# Side-chain preferences of a minibinder at a loop surface of a bacterial pyrophosphokinase

The surface covered by the binder was a patch of loops, in which nonpolar side chains lay among polar groups and charges of both signs. It belonged to 2-amino-4-hydroxy-6-hydroxymethyldihydropteridine pyrophosphokinase from Gammaproteobacteria, an enzyme of folate synthesis. All structures and effects on binding described here were computed rather than measured.

Target sequence: MPKIYLSLGSNIKPEENLSKAKELLSQEYYAEKESKTYKTKSEGFEGEDFLNQVVCFFTEEPPGRIISKLKDIEKKIGRKDRIEKFSDREIDIDLLIYGNFVGKVLGKDIPHKDIDLYRFVLEPLAEIAPDLVHPRSLEKISKIWKKKLNSFP

Starting minibinder, 92 residues: SELKEMLAMLRAIAQKVAESQGTPEEFDEILEDMKKLMKAIAKVEEESPEEEEAVVLFYQAHGGLLTAAQEGSGQAYAQAMETIAQLEALIQ

A model of the two together, with the target as the first chain:
């Protein structure tokens, strides 16, 4: 049964909306672990802070079904389809890792590129999965975190 | 061809996984070989449907062999070997 790692982010009622997202996810999947919540600044925006978290679930579903369900959960909580990254969000849920799968699913790279790009993804992932081997780079997440820590703003 | 060389690398990795006693040293050797294969896969330009299909199958076999090495899973190994057979047929 593959483990999946999901990134959650919110800056509109973020405690409430993270809690709602996790409740809905737990109705679909078996929860294993969650990180602390992390407060981050939104790039390109002043004064707006996000709460970010990484959560781990077990599932037998294929990754395309998961991505579709994540979209449905975002819509239930009130996210509108927006193209601008780091804008105001009720909830943003991304599939980061699906077991040892490497590929594109519904136009999205898995493992997710944000693992390598953003501290607000990598830091919470490294908190709960330090010994996880990234399926593409084949490096432990803790080693990726240590290498990149000084490279983030 | 590059795909045939990559397939030879994949088969060599599969043999190491099959023979592994699960020691950390053996796992590190398998990871080093897998890193070389992943670099080779990344260089495939995927300009044809055949190349696109091959890349998907290489990643699929890689993930299965990584799971087999991590967990000692005969099921993951058997699935990876089925994928390798598909690659062999495709790359003829």
């Amino acid at each position: 049964m593959p483990k999946i790692y999901l990134s959650l982010g919110s800056n509109i009622k973020p405690e409430e909306n993270l809690s709602k997202a996790k409740e809905l996810l737990s109705q679909e999947y078996y929860a294993e672990k969650e990180s602390k919540t992390y407060k981050t600044k939104s790039e390109g925006f002043e004064g707006e802070d996000f709460l970010n978290q990484v959560v781990c679930f077990f599932t037998e579903e294929p990754p395309g079904r998961i991505i579709s369900k994540l979209k449905d959960i975002e819509k239930k909580i009130g996210r509108k389809d927006r193209i601008e990254k780091f804008s105001d969000r009720e909830i943003d849920i991304d599939l980061l890792i699906y077991g040892n799968f490497v590929g594109k699913v519904l136009g999205k790279d898995i493992p997710h590129k944000d693992i390598d790009l953003y501290r607000f993804v990598l830091e919470p992932l490294a908190e709960i999965a330090p010994d996880l081997v990234h399926p593409r780079s084949l490096e432990k997440i803790s080693k990726i975190w240590k290498k990149k820590l000084n490279s983030f703003p | 061809s590059e795909l045939k060389e990559m397939l030879a690398m994949l088969r060599a990795i599969a043999q190491k996984v099959a023979e592994s006693q699960g020691t950390p040293e053996e796992f590190d050797e398998i990871l080093e070989d897998m890193k070389k294969l992943m670099k080779a896969i990344a260089k495939v330009e995927e300009e044809s449907p055949e190349e696109e299909e091959a890349v998907v199958l290489f990643y699929q076999a890689h993930g299965g062999l990584l799971t087999a090495a991590q967990e000692g899973s005969g099921q993951a190994y058997a699935q990876a070997m089925e994928t390798i057979a598909q690659l062999e047929a495709l790359i003829q």

The binder met these loops with two helices. On helix 2, K35 rested against target L138 and formed a salt bridge with target E139, while M38 lay against target V102 and R136. On helix 3, Y59 also contacted V102 and R136, and H62 reached target P135 and L138. Further along, binder L66, T67 and Q70 gathered around target N100. Each variant was made from the best design so far, called the template.

## 1. G63A

The predicted verdict on G63A in the binder was improved binding. The glycine, on helix 3, had only grazed target N100, whereas alanine packed against it. The added methyl group probably filled a small gap, and alanine also suits a helix better than glycine does. The change was carried forward.

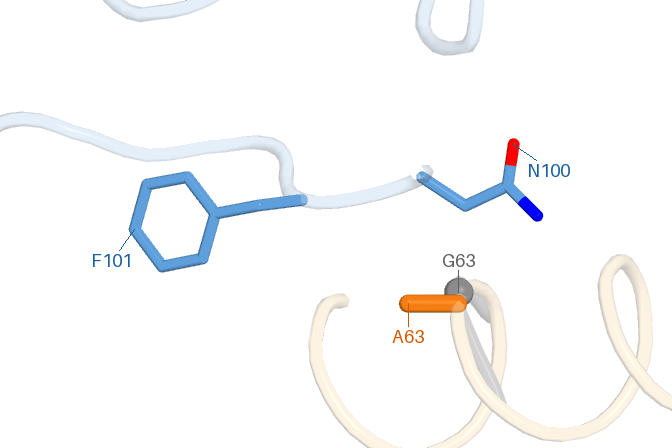
G63A beside target N100 and F101, with the old side chain in gray, the new one in orange and target residues in blue. The close-ups each come from a single predicted structure, whose polar contacts are dashed; the description keeps to bonds found in a majority of the models.

## 2. Q70T

Q70T on the binder brought predicted binding down against the template. The glutamine on helix 3 had hydrogen-bonded to target N100, which the shorter threonine scarcely reached. Binder L66 gained contacts with target P135 and L138, but these apparently did not make up for the lost bond. Q70 was retained.

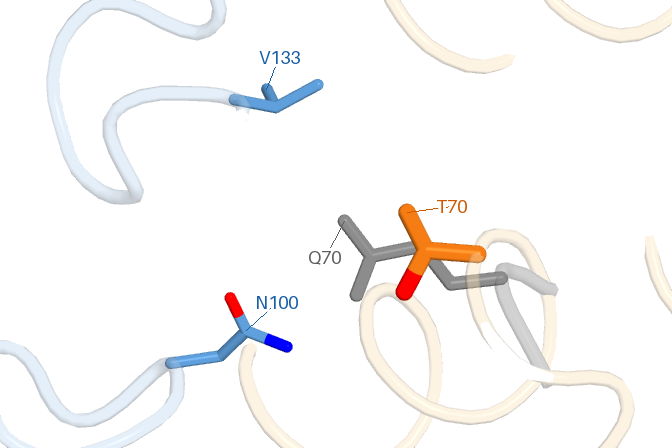
Q70T with target N100 and V133.

## 3. A63L

In variant A63L, modelled affinity decreased sharply relative to the template. Alanine had fitted against target N100, but with leucine the binder could not be placed reliably. The space that accepted a methyl group was probably too small for a branched side chain, and A63 stayed.

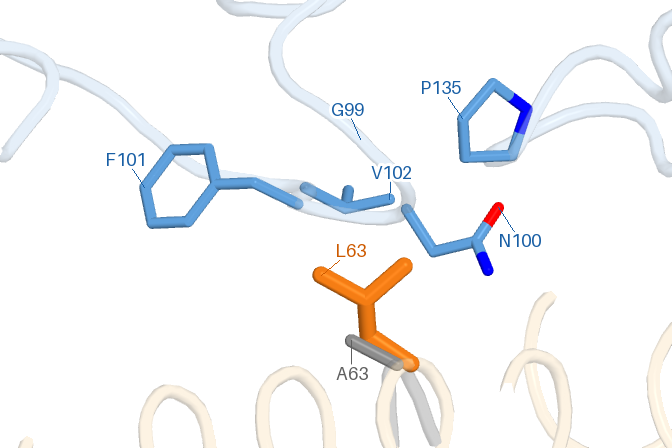
A63L laid onto the earlier design's pose, near target N100, F101, V102 and P135.

## 4. Q70K

The predicted affinity of the Q70K variant came out far behind that of the template. Glutamine had bonded to target N100, whereas lysine yielded no dependable model of the complex. Lysine is long enough, but it replaces a neutral amide that donates and accepts hydrogen bonds with a charged group that only donates, which may have suited N100 poorly.

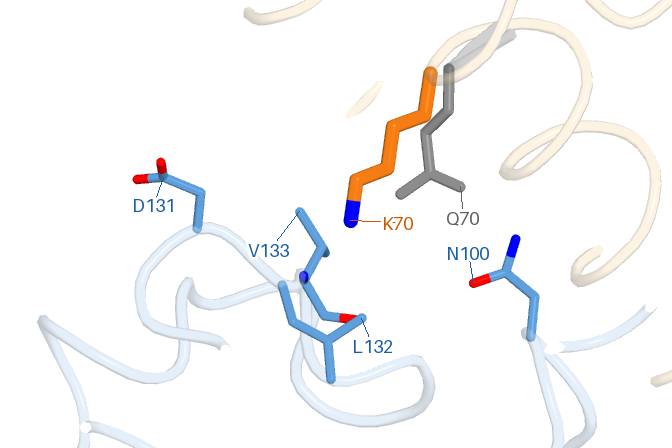
Q70K superimposed on the earlier design's pose, with target N100, D131, L132 and V133.

## 5. Q70N

For Q70N in the binder, the computed verdict was much weaker binding. Asparagine preserved the amide, yet the hydrogen bond to target N100 disappeared and no lasting contact replaced it. A side chain shorter by one methylene presumably could not span the distance, so the template kept glutamine.

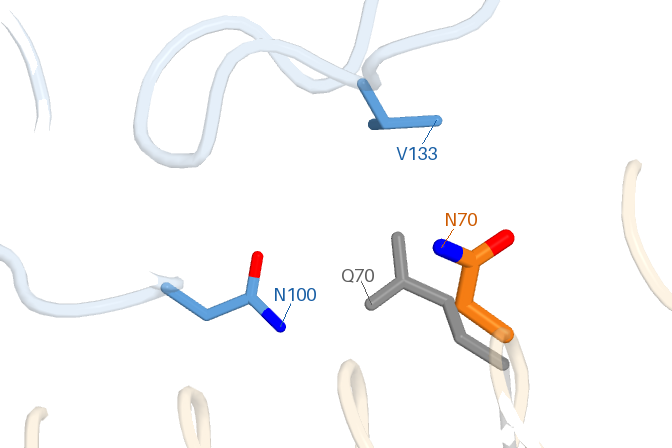
Q70N beside target N100 and V133.

## 6. A63E

A63E on the binder sent expected binding far below that of the template. Where alanine had sat against target N100, glutamate left the bound arrangement uncertain. As with leucine, size was a likely problem, perhaps compounded by the cost of burying a charge. The change was discarded.

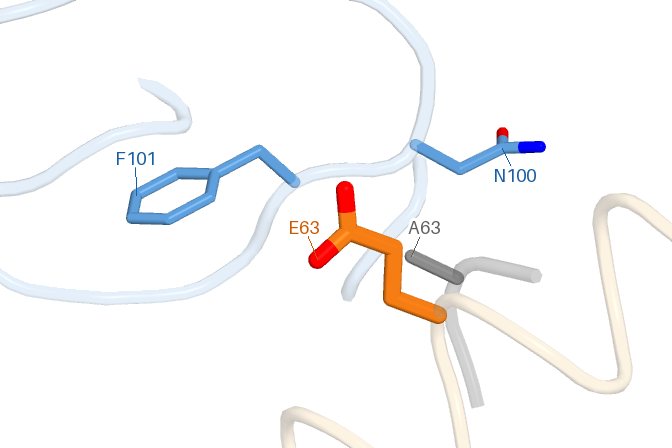
A63E with target N100 and F101.

## 7. M38I

With M38I on the binder, predicted affinity decreased relative to the template. Methionine on helix 2 had touched target V102 and R136, and isoleucine kept only R136. The missing contact need not have been the cause, since isoleucine also branches close to the backbone and may have adapted less readily beside the arginine. The template was unchanged.

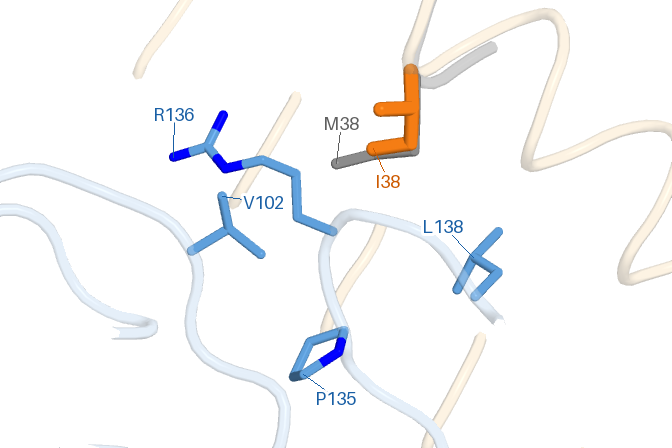
M38I among target V102, P135, R136 and L138.

## 8. H62R

Set against the template, the H62R variant came out ahead in modelled affinity. Histidine on helix 3 had hydrogen-bonded to the backbone of target P135 and leaned on target L138. Arginine gave up that packing but bonded to the target backbone at both N100 and P135, and binder E45 gained a salt bridge with target R136. Arginine's reach and multiple donors plausibly suited the exposed carbonyls of these loops. R62 joined A63 in the template.

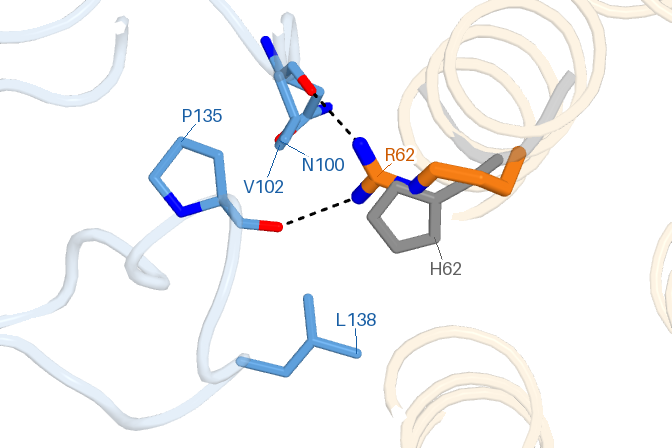
H62R with target N100, V102, P135 and L138.

## 9. E52K

The verdict on E52K in the binder was a large predicted loss of binding. E52, on helix 3, had no persistent contact with the target, yet the lysine variant had no trustworthy bound position. The contacts did not explain this result, although the charge reversal might have disturbed the binder's own electrostatics. E52 was kept.

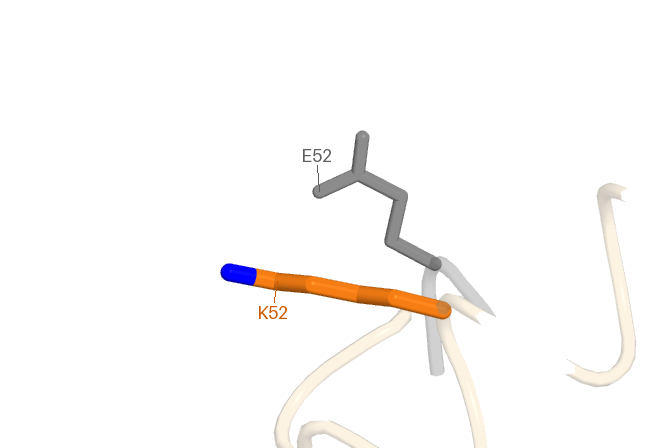
E52K, with no target residue close enough to be drawn.

## 10. K35D

K35D on the binder lowered computed binding steeply against the template. Lysine had packed on target L138 and paired with target E139, whereas aspartate gave no well-defined complex. A short acidic side chain would be expected to cover less of the leucine and to repel the glutamate. The change was not adopted.

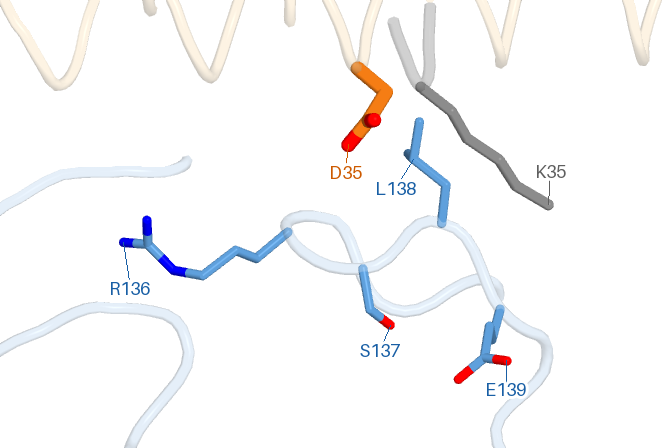
K35D alongside target R136, S137, L138 and E139.

## 11. Y59R

In variant Y59R, predicted affinity decreased greatly relative to the template. Tyrosine had lain against target V102 while hydrogen-bonding to target R136, and its replacement left the binder's placement unresolved. Arginine removed the aromatic ring and probably brought a positive charge too near R136. Y59 remained.

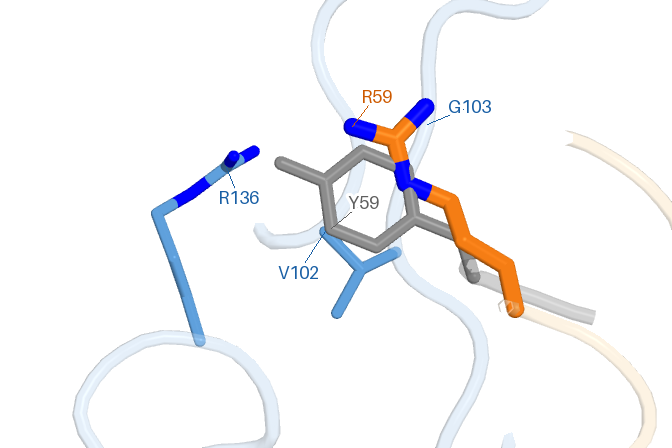
Y59R near target V102, G103 and R136.

## 12. Q70S

The expected affinity of the Q70S variant fell far behind that of the template, and no convincing bound structure emerged. Serine can form hydrogen bonds but, like threonine and asparagine, was probably too short to reproduce glutamine's bond to target N100. Q70 again stayed.

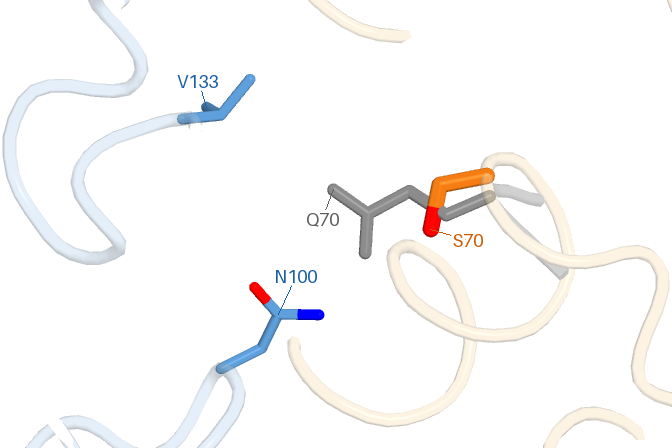
Q70S with target N100 and V133.

## 13. Y59W

For Y59W in the binder, the modelled verdict was weaker binding. Tryptophan packed against target V102 and R136 but lacked tyrosine's hydrogen bond to R136. Nearby, binder M38 exchanged target R136 for S137, and binder R62 lost its bond to the target N100 backbone while gaining contact with L138. The larger ring seemed to preserve packing at the expense of polar fit, and the template kept tyrosine.

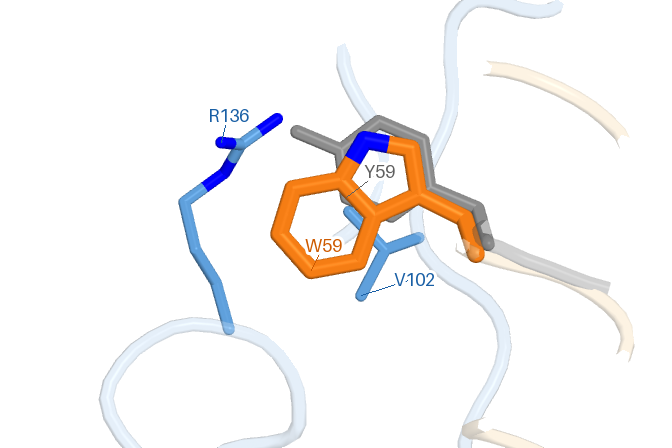
Y59W beside target V102 and R136.

## 14. R62N

R62N on the binder drove predicted binding far down against the template. Arginine's bonds to the target backbone at N100 and P135 were lost, and asparagine made no consistent contact of its own, probably for lack of reach. The salt bridge between binder E45 and target R136, which had appeared with arginine, also vanished. R62 was retained.

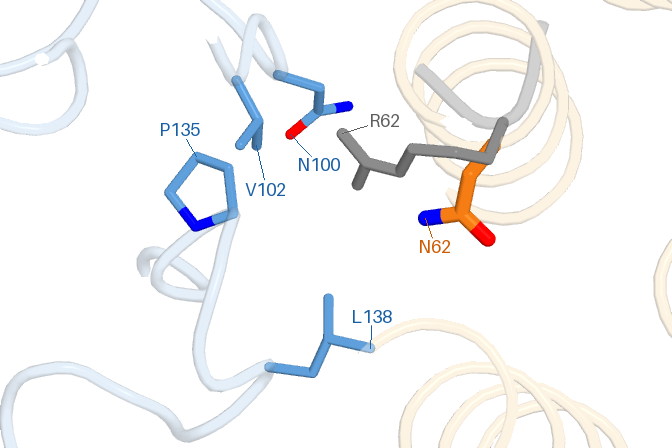
R62N among target N100, V102, P135 and L138.

## 15. K35E

With K35E on the binder, computed affinity decreased severely relative to the template. Lysine had engaged target L138 and E139, but the glutamate variant could not be positioned with confidence. Because the longer acid failed as aspartate had, charge reversal opposite E139 was the likely shared cause. K35 stayed.

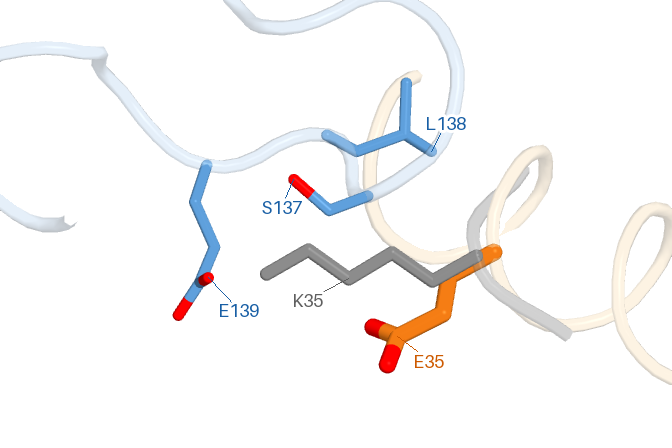
K35E with target S137, L138 and E139.

## 16. M38Q

The predicted affinity of the M38Q variant came out ahead of the template's. Glutamine kept methionine's contact with target R136 and lost that with V102, just as isoleucine had, so this loss alone could not explain either outcome. Binder R62 traded its backbone bond at target N100 for one at R136 and gained packing on target L138, while binder M34 lost contact with L138. A flexible polar side chain may have suited the charged surroundings and allowed this rearrangement. The change was carried forward.

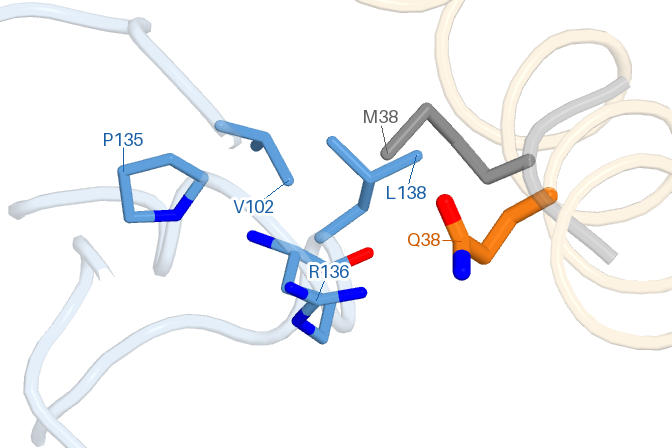
M38Q near target V102, P135, R136 and L138.

## The resulting design and the preferences of the site

The best design overall was G63A/H62R/M38Q. It was predicted to bind far better than the starting design, and its interface was modelled with confidence.

Final sequence: SELKEMLAMLRAIAQKVAESQGTPEEFDEILEDMKKLQKAIAKVEEESPEEEEAVVLFYQARAGLLTAAQEGSGQAYAQAMETIAQLEALIQ

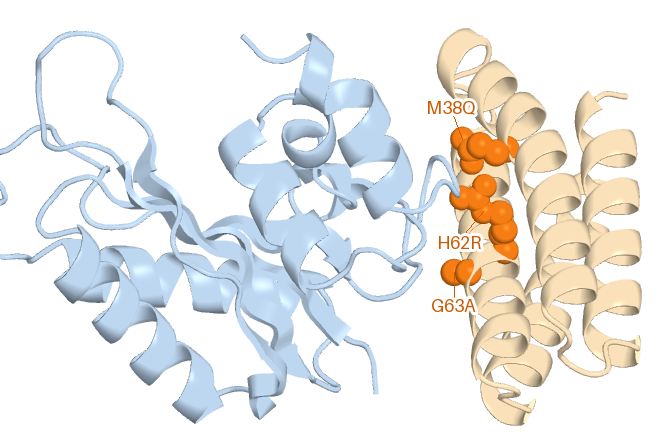
The whole final complex, with the target in pale blue, the binder in pale orange and the G63A/H62R/M38Q side chains as orange spheres.

On binder helix 2, the predictions favored charges complementary to the target, with K35 opposite E139 and E45 opposite R136. Glutamine was the best residue tried at position 38, also beside target R136, and binder L31 helped K35 cover target L138.

On helix 3, they favored tyrosine at 59, which combined packing on target V102 with a hydrogen bond to R136, and arginine at 62, a long donor able to reach the target backbone. Around target N100, they preferred a small alanine at 63 and the full-length amide of glutamine at 70, supported by binder L66 and T67. The roles of binder L31, E45, L66 and T67 rested on modelled contacts alone, since none was varied.

The predictions argued against acids at binder position 35, isoleucine at 38, arginine or tryptophan at 59, a short amide at 62, larger side chains at 63, and shorter or positively charged ones at 70. They also disfavored charge reversal at 52, even though that position had no stable contact with the target.